Scientist: The target is a winged helix-turn-helix transcriptional regulator from a Chloroflexota bacterium: MDEVVRAGDLEIDLGRRLVRRRGEVIPLSRTEWLLLQYLAANAGKVMGTAEVLRAVWGPEYEDDIQHLRVWISRLRRKLAAGQGESPGVIKTMQGVGYMLDAEAPAGDR

The starting nanobody, numbered sequentially along its chain, is: QVQLVESGGGLVQAGGSLRLSCAASGSVSGDNSRGWYRQAPGKQRELVAAISFDGLIKYADSVKGRFTLSRDNAKNTVYLQMNSLKPEDTAVYYCNVWLGRDYWGQGTQVTVSS

Modelled complex:
Amino acid sequence: MDEVVRAGDLEIDLGRRLVRRRGEVIPLSRTEWLLLQYLAANAGKVMGTAEVLRAVWGPEYEDDIQHLRVWISRLRRKLAAGQGESPGVIKTMQGVGYMLDAEAPAGDR
Amino acid sequence: QVQLVESGGGLVQAGGSLRLSCAASGSVSGDNSRGWYRQAPGKQRELVAAISFDGLIKYADSVKGRFTLSRDNAKNTVYLQMNSLKPEDTAVYYCNVWLGRDYWGQGTQVTVSS
């Protein structure tokens, strides 16, 4: 049973730990993958900045807002496929956090 | 099963040095986020130093420049080199690992005499 989250033209395969665009694997660093994985497992929900940092990096890092901002930017760049104006599938909720704009995996319902 | 074993504590005079070790076993990879905390009698446990899975190192302000955290992934061990020790550093030092929840060691006593 594979858990796949679909966001825009992306297929995020949580079981195989891969993301594809139209069948092609998008290579991510370990940090980028872990961040995407967390957002995808919570797709459609706004995840608070401290909550993301705590879940992915651990409780010691919940205040490292700039560290998260840097990695979100890197992840966005890789997922955007070079589309200059595309807002992408990761939405910033100003002052709150981030959301993957997609439906949550079927196993979470 | 996760086990964390701290060692290297002891009694030292102010200005001295100690090196703490925290060896992990079980389902802990060498690249998990790891940390050192300390707790003096009657006080809350406080962060001393931490290293994230992606290598981001943090220190408490009170120890910056005196303590150095390092990691040996092959031995699944983190180290805390403590230099220029002060009586205020006296505490039980605990290591932890983050695996979606905290796991803690038993603690090692550090006592700094004036």

All structures and binding outcomes here are computed, not measured.

The first candidate is F53Y+K58R, both in CDR2. What happens when they replace F53, which rests against target R30, T31, L34, V56 and W57, and K58, which salt-bridges target D64 and touches E60 and Y61?

Colleague: Predicted affinity decreases sharply. The model finds no reliable binding arrangement, so although both edits look conservative, neither can be singled out.

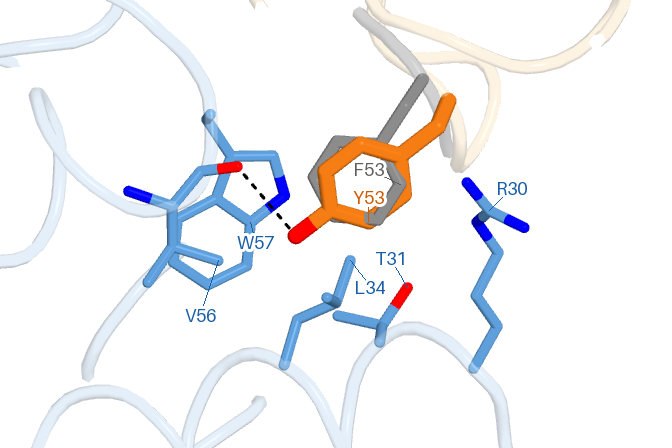
F53Y near target R30, T31, L34, V56 and W57, with the old side chain gray, the new one orange and target residues blue. Only one of the repeated predictions is pictured each time, with dashes for its possible hydrogen bonds; the discussion ignores those that don't recur across predictions.

Scientist: What about F53R+L56N? Binder L56, also in CDR2, lies against target Y61, D64 and H67 and makes a backbone hydrogen bond to Y61.

Colleague: Predicted binding is essentially unchanged, so the starting design stays the current lead. The nanobody shifts: R53 meets target L34 and V56 and hydrogen-bonds with R30, A55 and W57, while N56 only grazes target Y61. New contacts may offset the lost ones.

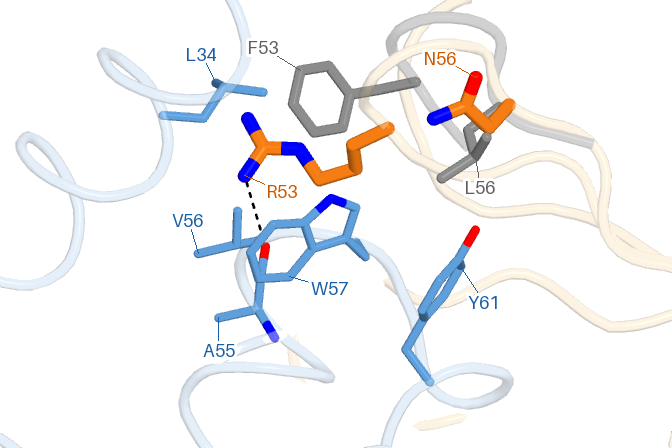
F53R+L56N near target L34, A55, V56, W57 and Y61, with the old binder laid onto the new pose.

Scientist: And D31Q+F53E? Binder D31, in CDR1, forms a salt bridge with target R30, which F53 also touches.

Colleague: That is a poorer predicted binder. Both new residues merely brush target R30. Losing the charge pair and the ring's nonpolar packing could each contribute.

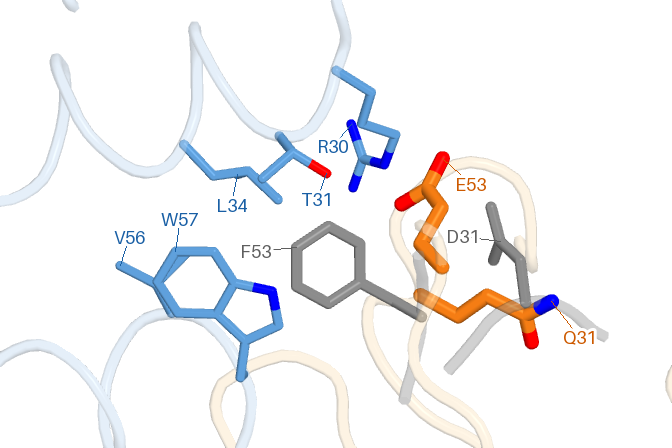
D31Q+F53E near target R30, T31, L34, V56 and W57.

Scientist: Suppose F53I alone replaces the ring in that helical patch.

Colleague: Predicted affinity increases, and this becomes the current lead. I53 touches just target R30 and L34, but binder D54 gains packing against target W71, and binder W98 against target R54. A smaller hydrophobic side chain may let the surrounding loops settle closer.

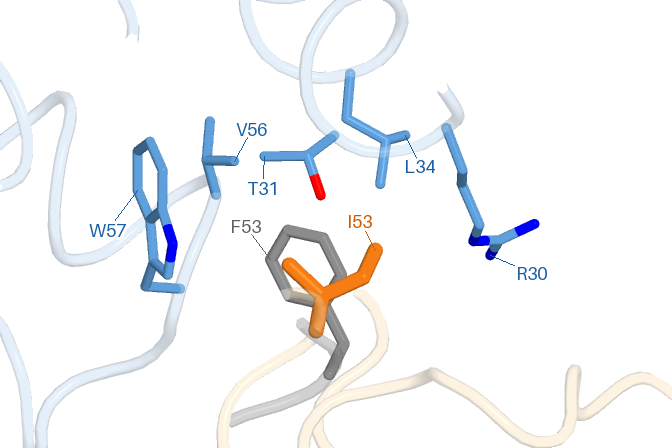
F53I near target R30, T31, L34, V56 and W57.

Scientist: Next is S33Y+W98M. In CDR1, S33 hydrogen-bonds to the backbone of target W57. In CDR3, W98 bonds to the backbones of target R54 and A55 and lies against R54, G58 and P59.

Colleague: A large predicted loss follows, with no dependable pose. Tyrosine may crowd the serine's space, and methionine lacks tryptophan's ring and side-chain NH; either could matter.

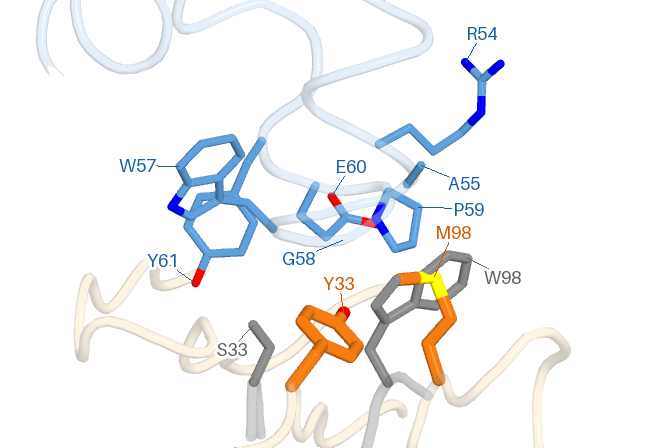
S33Y+W98M near target R54, A55, W57, G58, P59, E60 and Y61.

Scientist: What does D54V do? This CDR2 aspartate hydrogen-bonds to target W57, H67 and W71 and nestles against both tryptophans.

Colleague: The candidate is far less likely to bind, by the model, which cannot place it confidently. Valine's side chain accepts no hydrogen bonds, so it presumably leaves the target's ring NH groups without a partner.

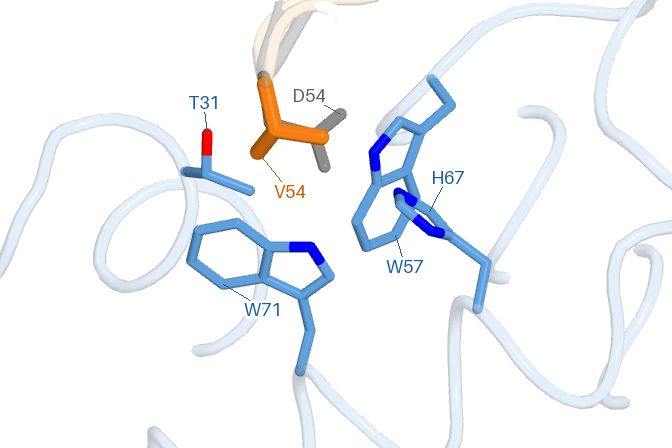
D54V near target T31, W57, H67 and W71, laid onto the earlier design's pose.

Scientist: Then take D54E+L56R, which changes that same aspartate and the leucine now resting on target Y61 and H67.

Colleague: The pair is predicted to impair binding severely. Yet E54 bonds to target T31, W57 and H67, and R56 keeps the leucine's contacts while adding a salt bridge to target D64. The hydrogen bond to target W71 disappears, but the contacts don't readily explain so large a drop.

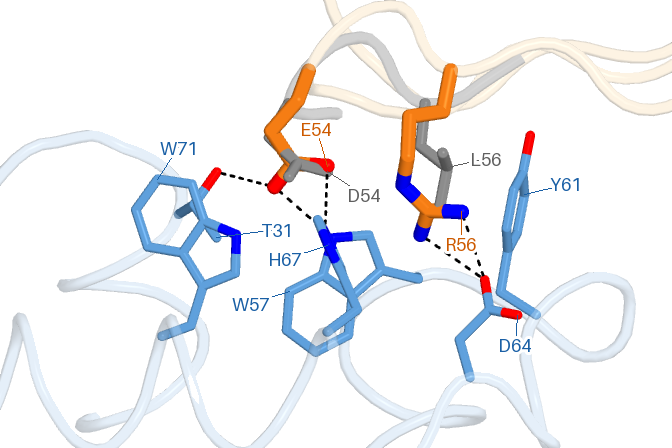
D54E+L56R near target T31, W57, Y61, D64, H67 and W71.

Scientist: How about I53P+D54E? I53 sits against target R30 and L34, next to the aspartate's bonds with W57, H67 and W71.

Colleague: It is a much poorer predicted binder. P53 scarcely reaches target T31 and W57, and E54 again bonds to target W57 and H67 but not W71. Glutamate may be too long here, though it never appears alone, and proline could also distort the loop.

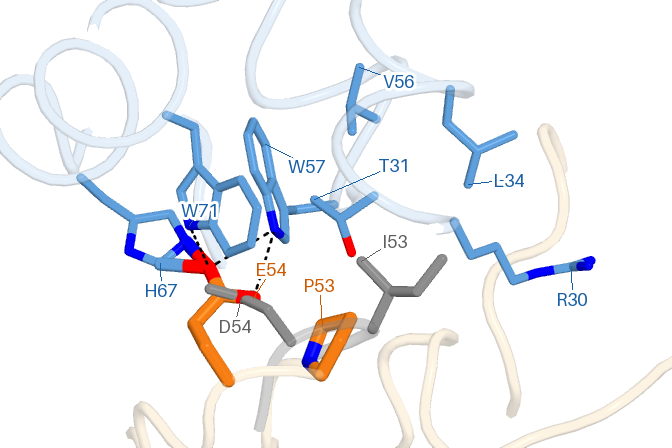
I53P+D54E near target R30, T31, L34, V56, W57, H67 and W71.

Scientist: Now S33M+L56D, replacing the serine bonded to target W57's backbone and the leucine on target Y61 and H67.

Colleague: Predicted affinity falls steeply, and no trustworthy pose emerges. Methionine removes a small hydroxyl, while aspartate might be repelled by target D64. Their effects can't be separated.

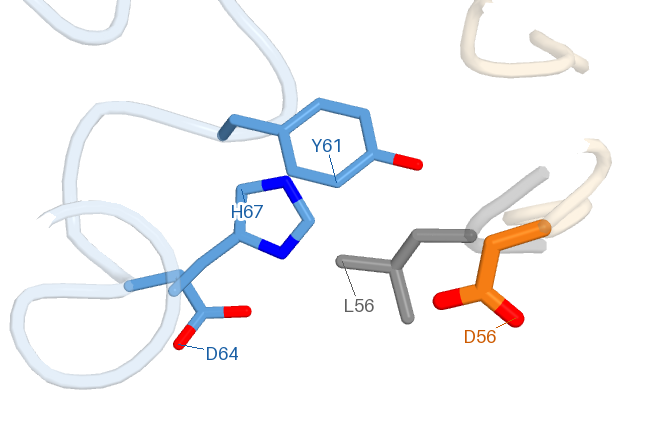
L56D near target Y61, D64 and H67.

Scientist: What about W98Y alone? The tryptophan spans target R54, A55, G58 and P59.

Colleague: This is a predicted loss. Y98 still covers target G58 and P59, but gives up the packing on R54 and the bonds to the R54 and A55 backbones. Tryptophan's larger ring and its NH seem to let it reach both the helix end and the loop.

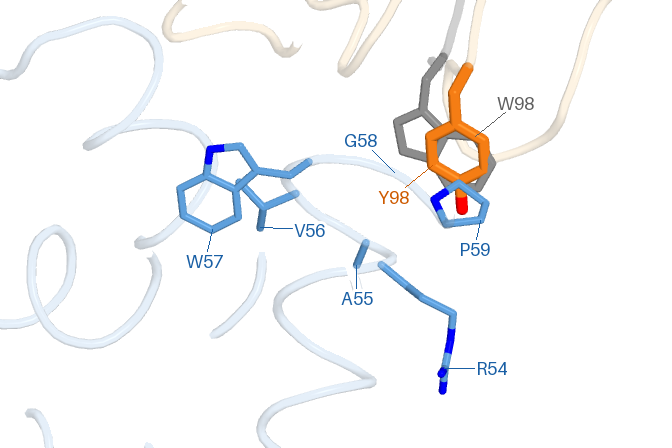
W98Y near target R54, A55, V56, W57, G58 and P59.

Scientist: Consider D31E+S52K. D31 touches and salt-bridges target R30, while S52, in CDR2, lies against target Y61 with a backbone hydrogen bond.

Colleague: By the model, binding becomes much less likely, and the pose is unresolved. Glutamate keeps the charge, so I suspect the long lysine in a serine's space, though this pair can't establish that.

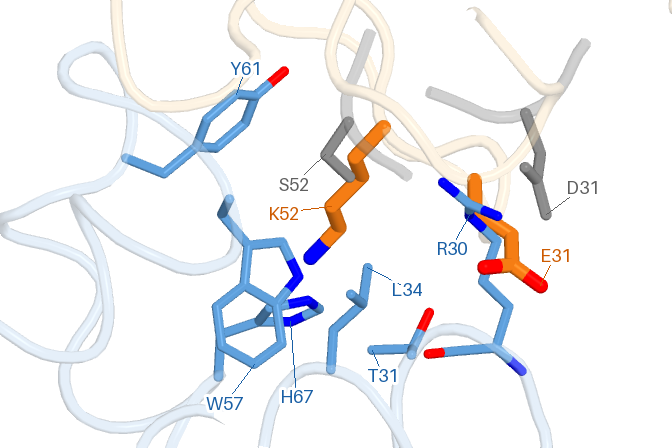
D31E+S52K near target R30, T31, L34, W57, Y61 and H67, laid onto the earlier design's pose.

Scientist: And D31F+L56G, changing the partner of target R30 and the leucine against target Y61 and H67?

Colleague: The predicted loss is large, with no convincing placement. Phenylalanine cannot form the salt bridge, and glycine removes packing and may loosen CDR2. Either might be responsible.

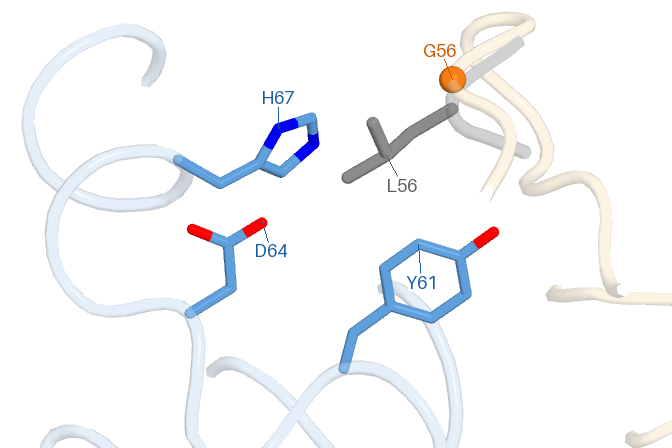
L56G near target Y61, D64 and H67.

Scientist: What of A50G+D54N? A50, in CDR2, touches target E60 and Y61 and makes a backbone bond to Y61; D54 holds target W57, H67 and W71.

Colleague: These edits are predicted to impair binding greatly, leaving no reliable complex. Asparagine keeps aspartate's size but swaps an acceptor for a donor, which may suit those ring NH groups poorly. Losing alanine's methyl could matter too.

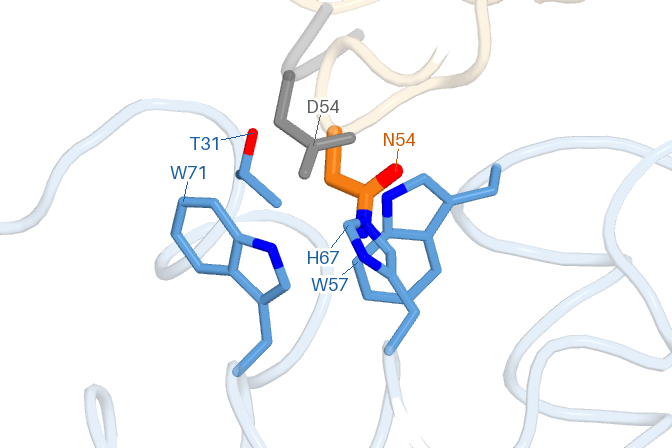
D54N near target T31, W57, H67 and W71, laid onto the earlier design's pose.

Scientist: Next comes D31E+D102Y. D31 pairs with target R30, and D102, in CDR3, only skims target P59.

Colleague: This is a better predicted binder, and both edits enter the current lead. Y102 lies against target P59 and E60 and hydrogen-bonds to E60. E31 touches target R30 and makes a backbone bond to it, without the salt bridge, and binder I53 picks up target V56. Replacing an acid near target E60 with a ring that donates a hydrogen bond plausibly helps, but neither edit is isolated.

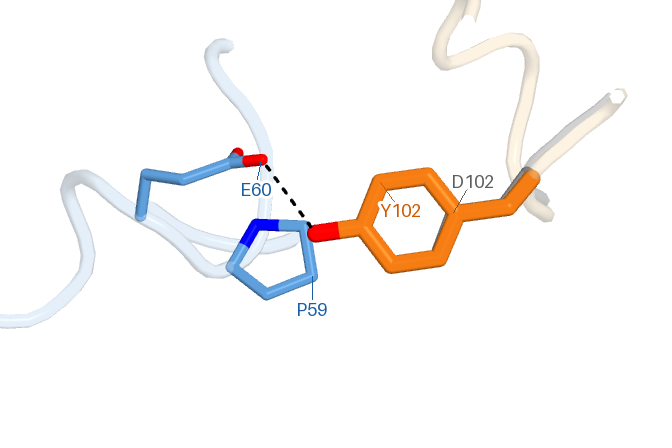
D102Y near target P59 and E60.

Scientist: What about S29P+I53L? S29, in CDR1, hardly touches target R30, and I53 now rests on target T31, V56 and W57.

Colleague: Together they are predicted to improve binding, giving a new current lead. P29 presses against target R30, L53 sits on target T31 and W57, and binder framework residue Y37 gains packing against target E60. Proline may steady CDR1, or leucine may fit more comfortably; the credit can't be divided.

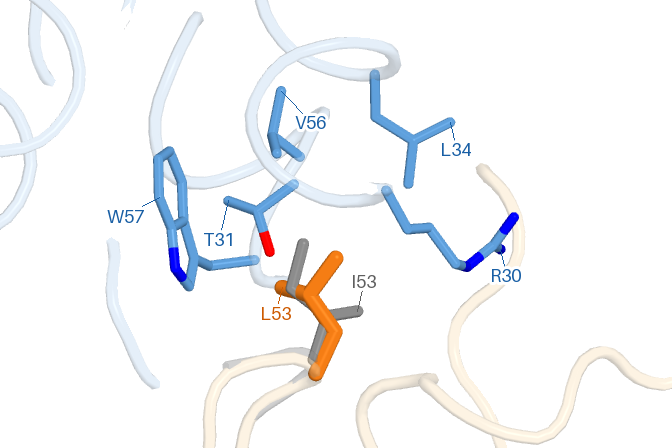
I53L near target R30, T31, L34, V56 and W57.

Scientist: Suppose L53K replaces that leucine on target T31 and W57.

Colleague: Predicted affinity decreases markedly. K53 moves to target L34 and bonds to the backbone of target V56. Binder E31 loses its bond to target R30, and binder A50 its packing on target Y61. A charge may sit badly in this largely nonpolar patch; arginine is tolerated earlier, but with a second edit and a shifted pose.

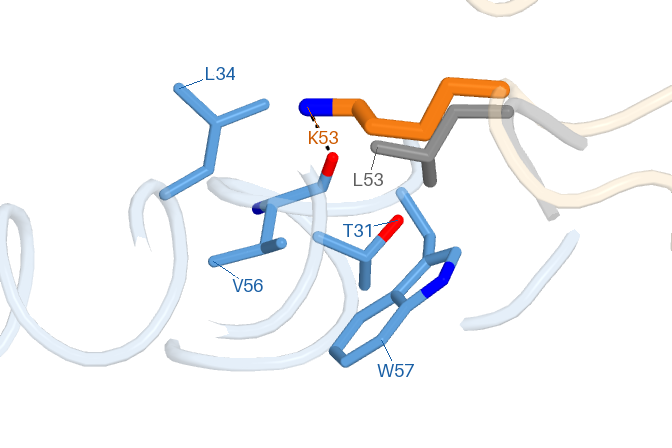
L53K near target T31, L34, V56 and W57.

Scientist: And S52M+L53A, changing the serine against target Y61 and the leucine on target T31 and W57?

Colleague: That candidate is a far poorer predicted binder, with no credible pose. Methionine may crowd position 52, as lysine might, while alanine probably leaves a gap beside it.

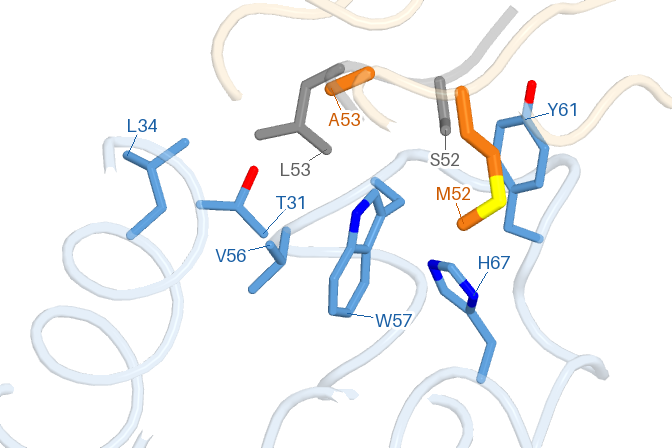
S52M+L53A near target T31, L34, V56, W57, Y61 and H67.

Scientist: Which design comes out best overall?

Colleague: The current lead, S29P+D31E+F53L+D102Y relative to the start, is a much better predicted binder and has a confidently modelled interface. Its sequence is: QVQLVESGGGLVQAGGSLRLSCAASGSVPGENSRGWYRQAPGKQRELVAAISLDGLIKYADSVKGRFTLSRDNAKNTVYLQMNSLKPEDTAVYYCNVWLGRYYWGQGTQVTVSS

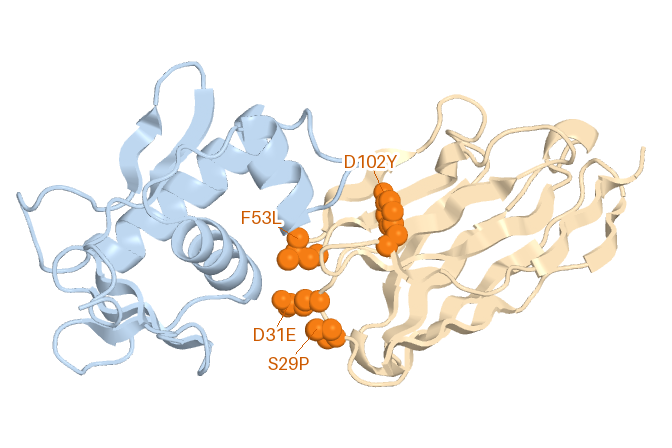
The whole final complex, with the target pale blue, the binder pale orange and side chains that differ from the start as orange spheres.

Scientist: So what does this target want from a binder?

Colleague: The predictions favor a CDR2 that grips target Y61 through backbone bonds from binder A50, I51, S52 and L56, with binder K58 pairing with target D64. They favor aspartate at binder 54, bonding to target W57, H67 and W71, and a medium aliphatic side chain, leucine or isoleucine, at 53.

In CDR3, they favor tryptophan at 98, spanning the target's helix end and loop. The best design also sets binder Y102, Y37 and L47 around target E60, and binder P29 and E31 against target R30, though those contributions are not isolated.

The predictions argue against replacing binder D54 or W98, and against lysine at 53. Enlarging binder S33 or S52, or giving up binder L56, also looks risky, although that evidence comes only from paired edits.